Designing a minibinder against a TetR-type helix-turn-helix protein

The binder covers a stretch of target surface where helices meet loops. The helices offer lysines, an aspartate, a leucine and a tyrosine, while the loops add serines, prolines and backbone groups available for hydrogen bonding. The target is an HTH tetR-type domain-containing protein, possibly just one domain of it, and the 92-residue binder faces it with two helices.

Target sequence: MLTPEAVLEAVEPLFYGRGVQQVGMDQVRAASGASLKRLYQLFPSKDALVEAYLLRRDERWRRSVAQYADARPEPLLAVFDWLHDWFSEPDFRGCAFVNSFGELGASCPPVAETARAHKLAFREYLVGIAPTPELADHALLLAEGAITMAAVTGSAEPARQAKRALLALLGDGGEHGADAG

Starting binder: GLRQDARETREAIAHARRVLAEVRARIADLRAAIRELGRSGSPEARRERRQAIAQLNHNIDGEAEQIDMLRGLRAELRETERQIRREERRGS

Modelled complex:
Amino acid sequence: MLTPEAVLEAVEPLFYGRGVQQVGMDQVRAASGASLKRLYQLFPSKDALVEAYLLRRDERWRRSVAQYADARPEPLLAVFDWLHDWFSEPDFRGCAFVNSFGELGASCPPVAETARAHKLAFREYLVGIAPTPELADHALLLAEGAITMAAVTGSAEPARQAKRALLALLGDGGEHGADAG
Amino acid sequence: GLRQDARETREAIAHARRVLAEVRARIADLRAAIRELGRSGSPEARRERRQAIAQLNHNIDGEAEQIDMLRGLRAELRETERQIRREERRGS
């Protein structure tokens, strides 16, 4: 008997790799092996399936980065090491939430809200591990910029660039506008 | 078995009809909102109207999806019922 988890596992590479608008329910049935009856019992519409996909990805993504970073001496910096590893994966296609927001944010309020909730939850995680809320917000912008640039350029180097920028911010107490001394 | 499969398919059909009705009601509400927003010339009303049009188009696609799904479920039920009748004839 197919479970919601089994269906979501089967469709994730389709939704993430191709975009949610490019994947029809016929492709979902083919990838999951679900009968039409079973698929509808689990997900009464494509919108329900897309929302479930995003919620599952949110939980797994946030847990993965937190588990990695929390195990390190400097968790905030370690987030960027985790990003580098993620960008280096062969199936990396950028942020699923930004991608889905670009596709459906104006036309599907649940997708817009899920994307917003994901970014706020990630921000809250960074606030919990950063020296100040300001540095957490800087780290968030650097992380999001790195994700976007890695997706567009096909390179993991933006994670290293963003980490170097964060290190400068963490150490920059005396250089700001004070070159006269 | 076949009889349980038929019952589950009938339940899915009933649920799909309710979802289709909900989508149609939302389409009607969006059409009404688009008309009302069109009576105002304010920048806010124009922005809201564009958003409502995008939502309408998305729900029209969702309606078509639900209709296709319902059609498929009804075909599945007919096939299951045919198999039940075939089994009953073999047993009599």

Every structure here is predicted, and every change in binding is computed from those structures rather than measured. In each round, a script makes substitutions in the incumbent, the best binder so far, and the variant is compared with it.

1. E8->Q/A12->S/E65->R is predicted to bind far worse, and the starting design stays. The variant has no reliable pose, so we can reason only from the old contacts. Binder E8 forms a salt bridge with target K37, which neutral glutamine cannot keep, and arginine at 65 would bring a positive charge near target K46. Either could contribute, as could serine at 12, near target Y40.

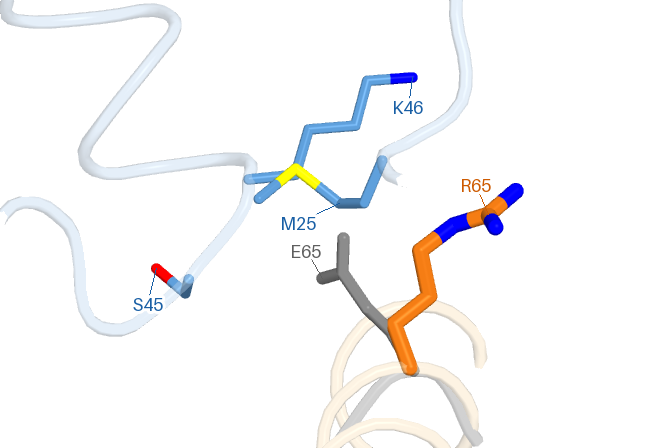
E65->R laid onto the earlier design's pose near target M25, S45 and K46, with the old side chain gray, the new one orange and target residues blue. Throughout, dashed lines are the polar contacts of just the one model drawn; the text counts only contacts that most of the models share.

2. E8->Q/V19->W/L73->Y is expected to hurt badly and is dropped. Again the binder cannot be placed with confidence. Besides giving up the E8 salt bridge, it enlarges V19, which grazes target Y40, and L73, which rests against target L36 and K37. The effects of charge and bulk cannot be separated here.

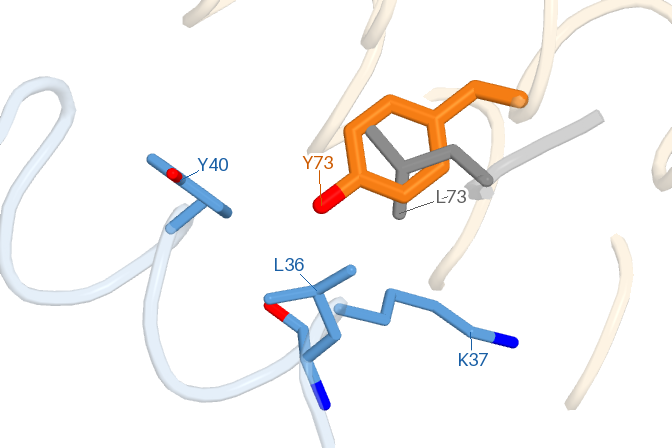
L73->Y beside target L36, K37 and Y40.

3. With A16->V/Q66->Y, the design is predicted to bind much worse and is discarded. In the incumbent, binder A16 lies against target Y40 and hydrogen-bonds to it through the backbone, while binder Q66 bonds to the backbone of target P44. Branched valine may crowd Y40, and tyrosine may not reproduce the glutamine's bond, but no dependable pose is available to check.

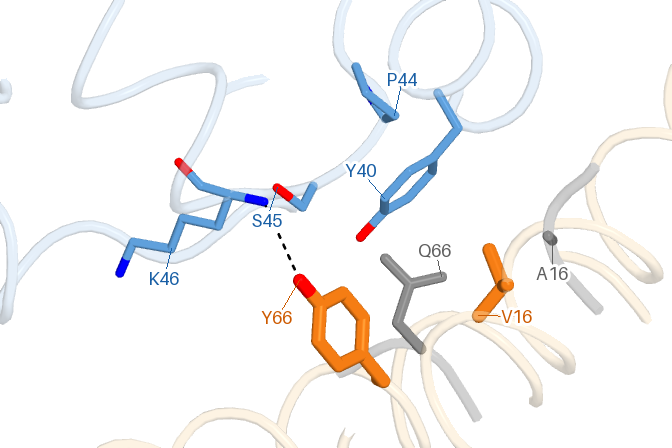
Q66->Y and A16->V around target Y40, P44, S45 and K46.

4. A12->L/P43->R/G91->D is predicted to bind better and becomes the incumbent. Alanine at 12 hardly reaches target Y40, whereas leucine packs against target K37, Y40 and Q41. A nonpolar side chain suits both the tyrosine ring and the carbon stems of lysine and glutamine. Binder positions 43 and 91 make no lasting target contact before or after, so leucine is the likeliest cause, though it is not tested alone.

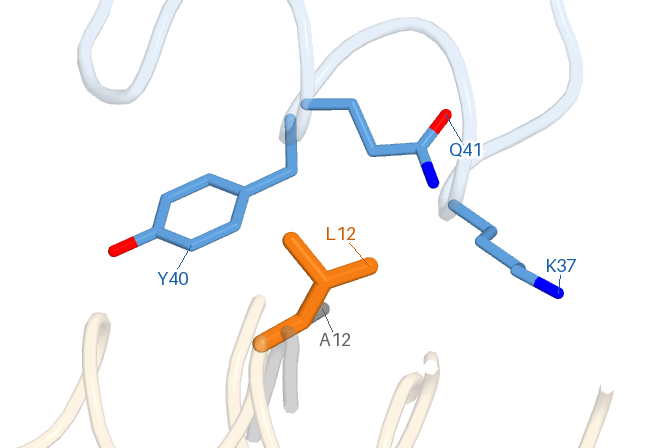
A12->L among target K37, Y40 and Q41.

5. L12->M/Q55->T is predicted to be very harmful and is rejected. Methionine keeps the leucine's partners, so the visible damage lies on the second helix. Binder Q55 packs against target S107 and P109, but the shorter threonine only brushes target A106 and S107, and binder A54 loses S107 too. This suggests that position 55 needs enough reach to meet the loop.

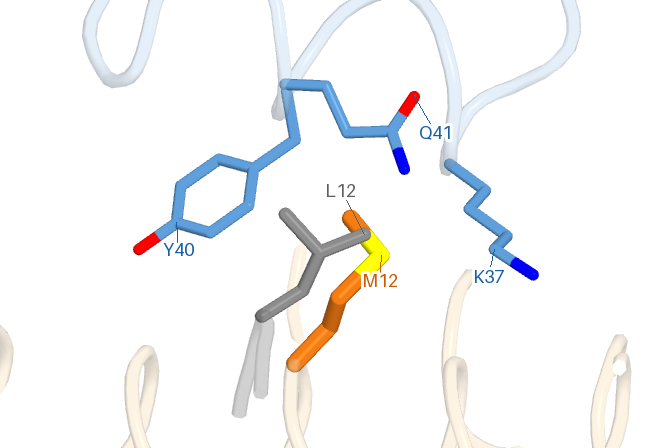
L12->M with target K37, Y40 and Q41.

6. L12->M/E76->Y is expected to hurt, so the incumbent stands. Methionine again covers target K37, Y40 and Q41, and tyrosine at 76 packs against K37 where glutamate only skims it. However, binder A16 loses its bond and packing with Y40, and binder Q55 leaves target P109. A local gain can come with losses elsewhere.

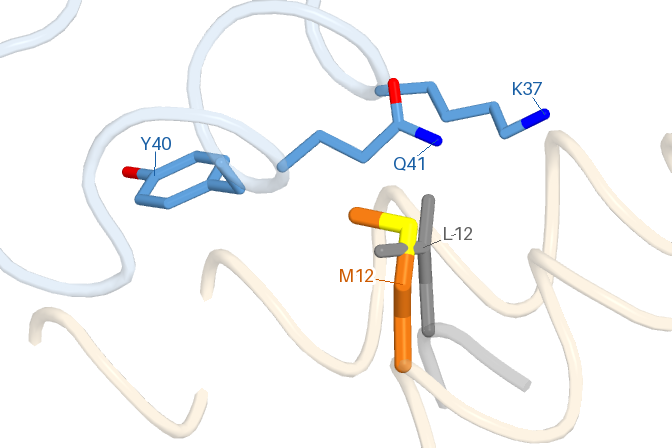
L12->M in this variant, next to target K37, Y40 and Q41.

7. The combination E8->L/E65->A/G72->L is predicted to bind worse and is set aside. Leucine at 8 still touches target K37 but cannot form a salt bridge, and the bridge from binder D5 goes too. Alanine at 65 gives up the glutamate's packing on target K46, and binder A16 loses its bond to target Y40. New packing of binder L72 on target L36 and a bond from binder T9 to K37 apparently do not compensate.

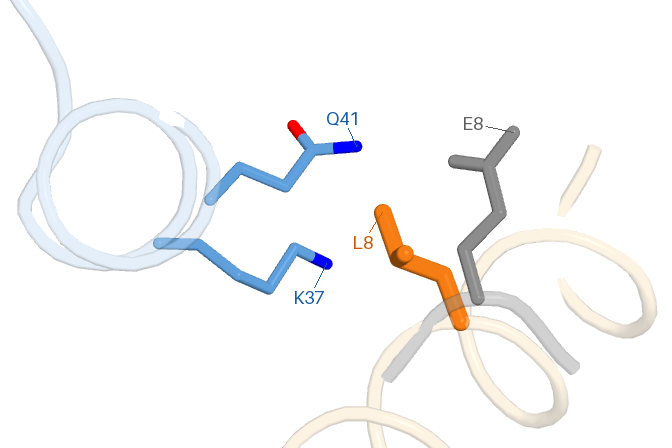
E8->L near target K37 and Q41.

8. Q66->E/M69->R/E76->Q is expected to hurt severely and goes no further. The model finds no convincing pose. In the incumbent, binder Q66 hydrogen-bonds to target Y40 and the P44 backbone, and binder M69 packs on Y40. Glutamate lacks the amide hydrogens that glutamine can donate, and arginine puts a charge in place of nonpolar packing. Position 76, only loosely touching target K37, offers fewer clues.

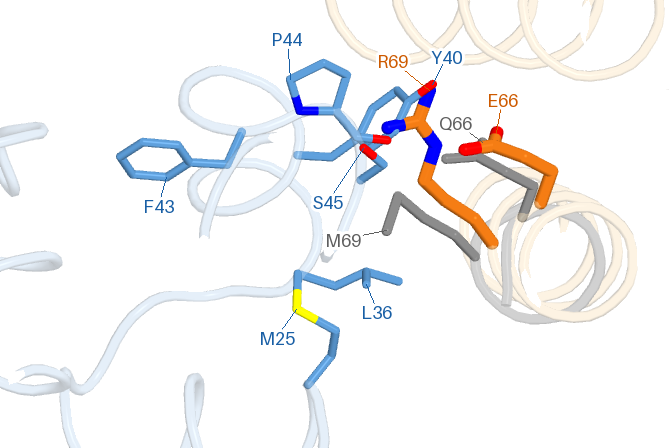
M69->R and Q66->E laid onto the earlier design's pose, near target L36, Y40, P44 and S45.

9. For T9->N/L12->Q/Q66->A, the prediction is much worse binding, and the incumbent holds. Position 9 remains at the fringe of target K37. Glutamine at 12 keeps target Y40 and Q41 but loses K37, and alanine at 66 has no steady partner. Binder A16 also loses its bond to Y40, and binder Q55 its contact with target P109. Binder E76 gains backbone bonds to target L36 and K37, seemingly too little to offset these losses.

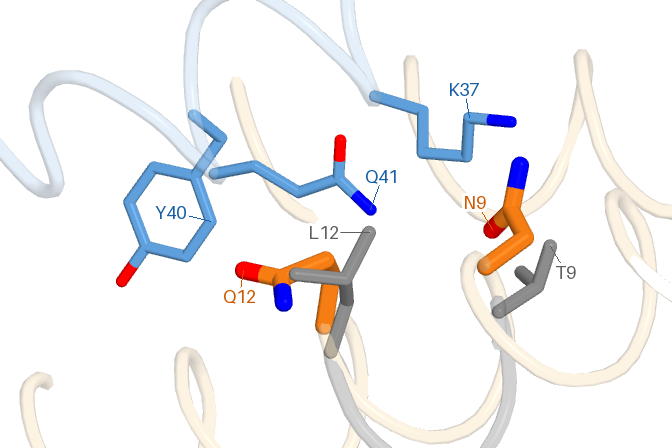
L12->Q and T9->N beside target K37, Y40 and Q41.

10. Q66->F/M69->A is predicted to be helpful, and both substitutions are carried forward. Phenylalanine trades the glutamine's hydrogen bonds for packing on target Y40 and S45, while alanine at 69 still touches Y40. The smaller residue may make room for the ring, which the tyrosine variant of round 3 lacked, though that is an inference. Binder E8 gains a bond to target Q41 and binder E65 one to Y40, while binder A16 leaves Y40 and binder A54 leaves target S107.

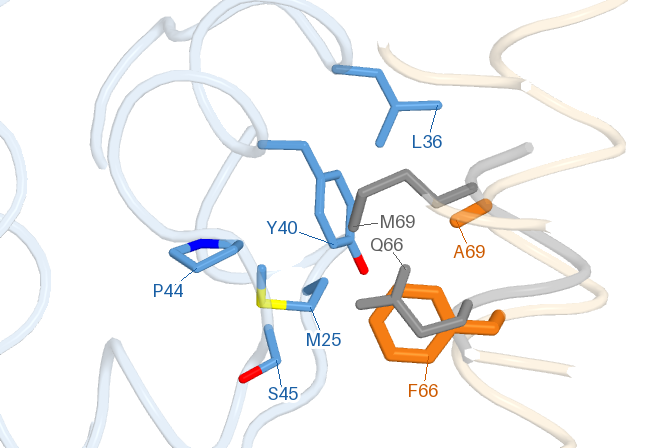
Q66->F and M69->A near target L36, Y40, P44 and S45.

11. Q55->K/L73->R is predicted to bind far worse than the new incumbent and is dropped. No trustworthy pose emerges. Binder Q55 had packed on target S107, and binder L73 on target L36 and K37. Arginine at 73 plausibly suits neither the nonpolar leucine nor the like-charged lysine, but the lysine introduced at 55 may share the blame.

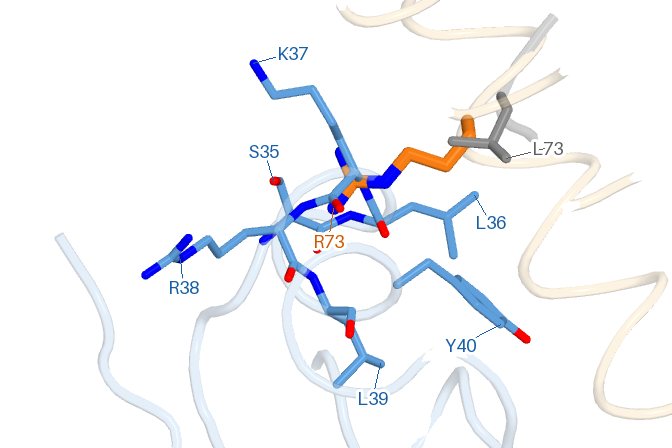
L73->R laid onto the earlier design's pose, near target S35, L36, K37 and Y40.

12. H58->Y/E65->Y is expected to hurt and is not kept. Tyrosine at 58 preserves the histidine's bond to target D47 and extends its packing from target S107 to D47 and C108. Tyrosine at 65 retains target M25 and K46 and adds S45, but replaces bonds to target Y40 and the K46 backbone with one to the target F43 backbone. Binder D5, T9 and H15 gain hydrogen bonds, while the D5 salt bridge, the bond from binder E8 to target Q41 and the packing of binder L73 on target L36 disappear. Losing the negative charge beside K46 may matter.

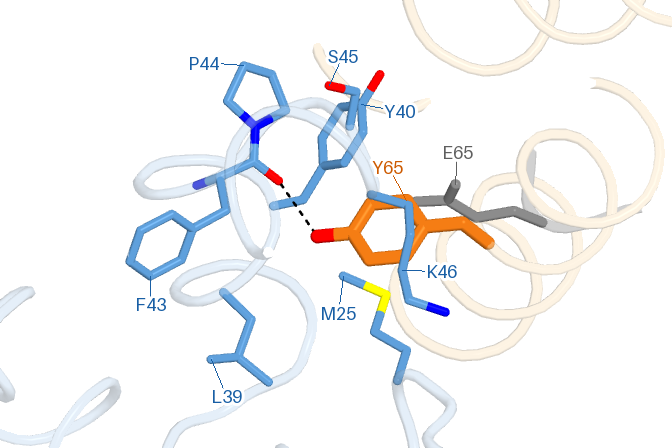
E65->Y near target M25, Y40, F43, S45 and K46.

13. The set H15->A/E65->D/A75->E is predicted to be very harmful and is discarded. Binder H15 has only a glancing contact with target P44 to lose, and position 75 has no steady one. Aspartate at 65 keeps the charge but is one carbon shorter, and it scarcely reaches target Y40, giving up the glutamate's bonds and its packing on target M25 and K46. Length therefore seems to matter here.

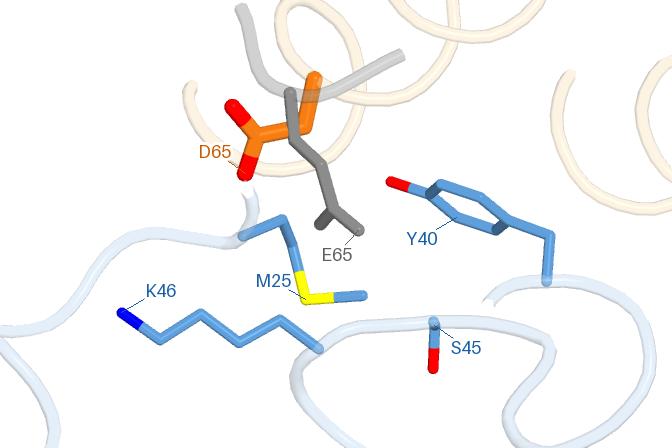
E65->D with target M25, Y40, S45 and K46.

14. F66->V/E76->F is expected to hurt greatly, leaving the incumbent in place. The binder's position becomes uncertain. Valine is probably too small to replace the ring against target Y40 and S45, and phenylalanine's side chain cannot hydrogen-bond to the backbone of target L36 as binder E76 does.

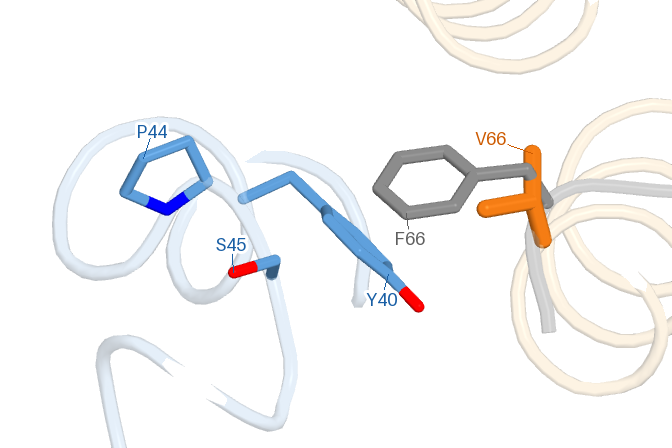
F66->V beside target Y40, P44 and S45.

15. H15->D/L73->F is predicted to be harmless, with binding about unchanged, and is not adopted. Aspartate at 15 drops the faint contact with target P44. Phenylalanine at 73 keeps target L36 and exchanges target K37 for Y40, apparently an even trade between nonpolar side chains.

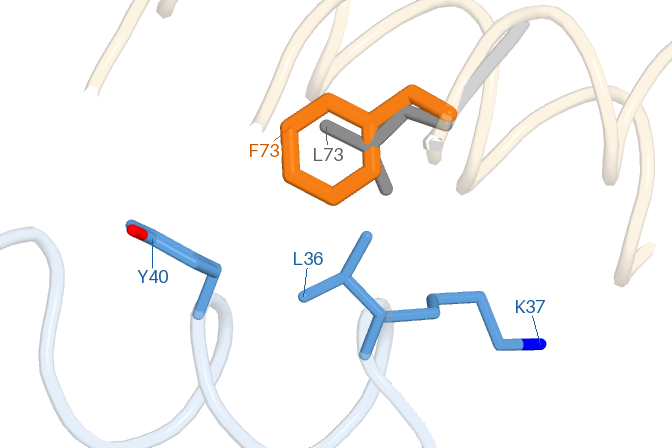
L73->F among target L36, K37 and Y40.

16. With Q55->N/H58->N, binding is predicted to be much worse, and the variant is rejected without a reliable pose. Both original binder residues pack on target S107, and H58 also bonds to target D47. Asparagine is polar but short, so it may fail to span these distances.

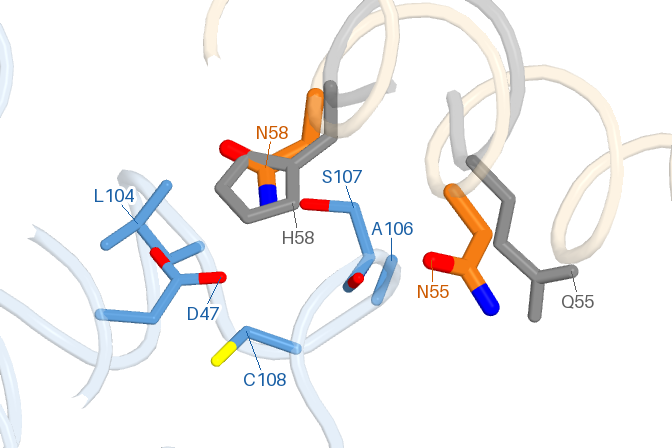
H58->N and Q55->N near target D47, A106, S107 and C108.

17. D5->W/H58->Y/L73->W is likewise predicted to bind far worse and is dropped. No pose is convincing. Tyrosine at 58 keeps its bond to target D47 in round 12, so suspicion falls more on the tryptophans. One removes the salt bridge from binder D5 to target K37, and the other may be too bulky beside target L36.

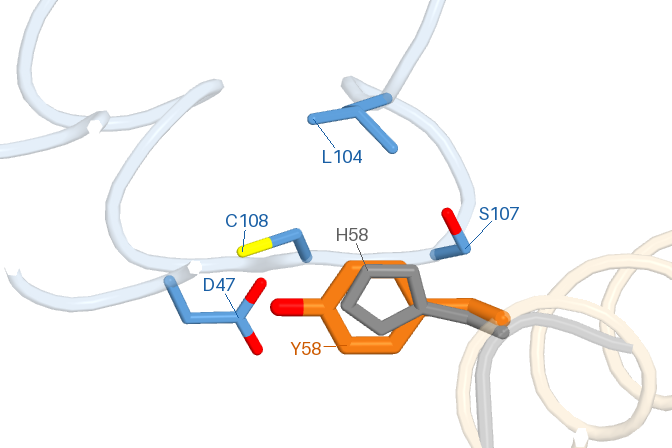
H58->Y laid onto the earlier design's pose, near target D47, L104, S107 and C108.

18. R26->A/Q55->Y is expected to help and becomes the incumbent. Binder position 26 has no steady target contact either way, and tyrosine at 55 packs on target S107 as glutamine did. The gains appear elsewhere: binder Q51 bonds to the backbone of target A106, binder A54 packs on A106, and binder E76 packs on target S35. The broad ring may seat the helix better against the loop, but neither substitution is tested alone.

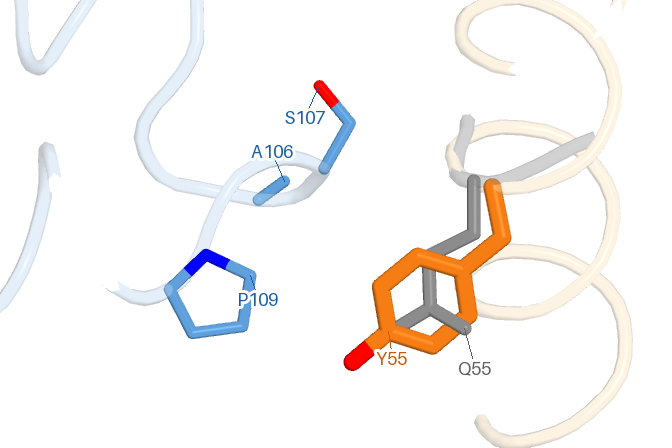
Q55->Y beside target A106, S107 and P109.

The round 18 design is the best overall. It carries A12->L/R26->A/P43->R/Q55->Y/Q66->F/M69->A/G91->D, has a confidently modelled interface, and is predicted to bind far better than the start.

Final binder: GLRQDARETRELIAHARRVLAEVRAAIADLRAAIRELGRSGSREARRERRQAIAYLNHNIDGEAEFIDALRGLRAELRETERQIRREERRDS

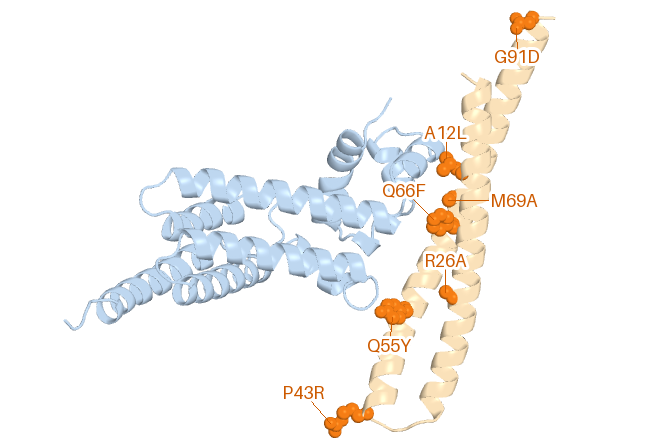
The whole final complex, with the target pale blue, the binder pale orange and side chains that differ from the start as orange spheres.

What does this target want? Around target K37, Y40 and Q41, the predictions favor acidic binder residues at 5 and 8 and leucine at 12, with phenylalanine at 66 and alanine at 69 together covering Y40. They favor a full-length glutamate at 65, reaching target M25, Y40 and K46. Target L36 is best met by leucine or phenylalanine at 73, with glutamate at 76 bonding to the nearby backbone. At the other end, the favored arrangement has histidine at 58 bonding to target D47, and Q51, A54 and Y55 of the binder lining target A106 and S107.

Because substitutions always come in groups, the warnings are inferences too. The predictions argue against removing the acids near target K37 and K46, placing arginine at binder positions 65, 69 or 73, shortening the side chains at 55, 58, 65 or 66, and putting tryptophan at 5 or 73.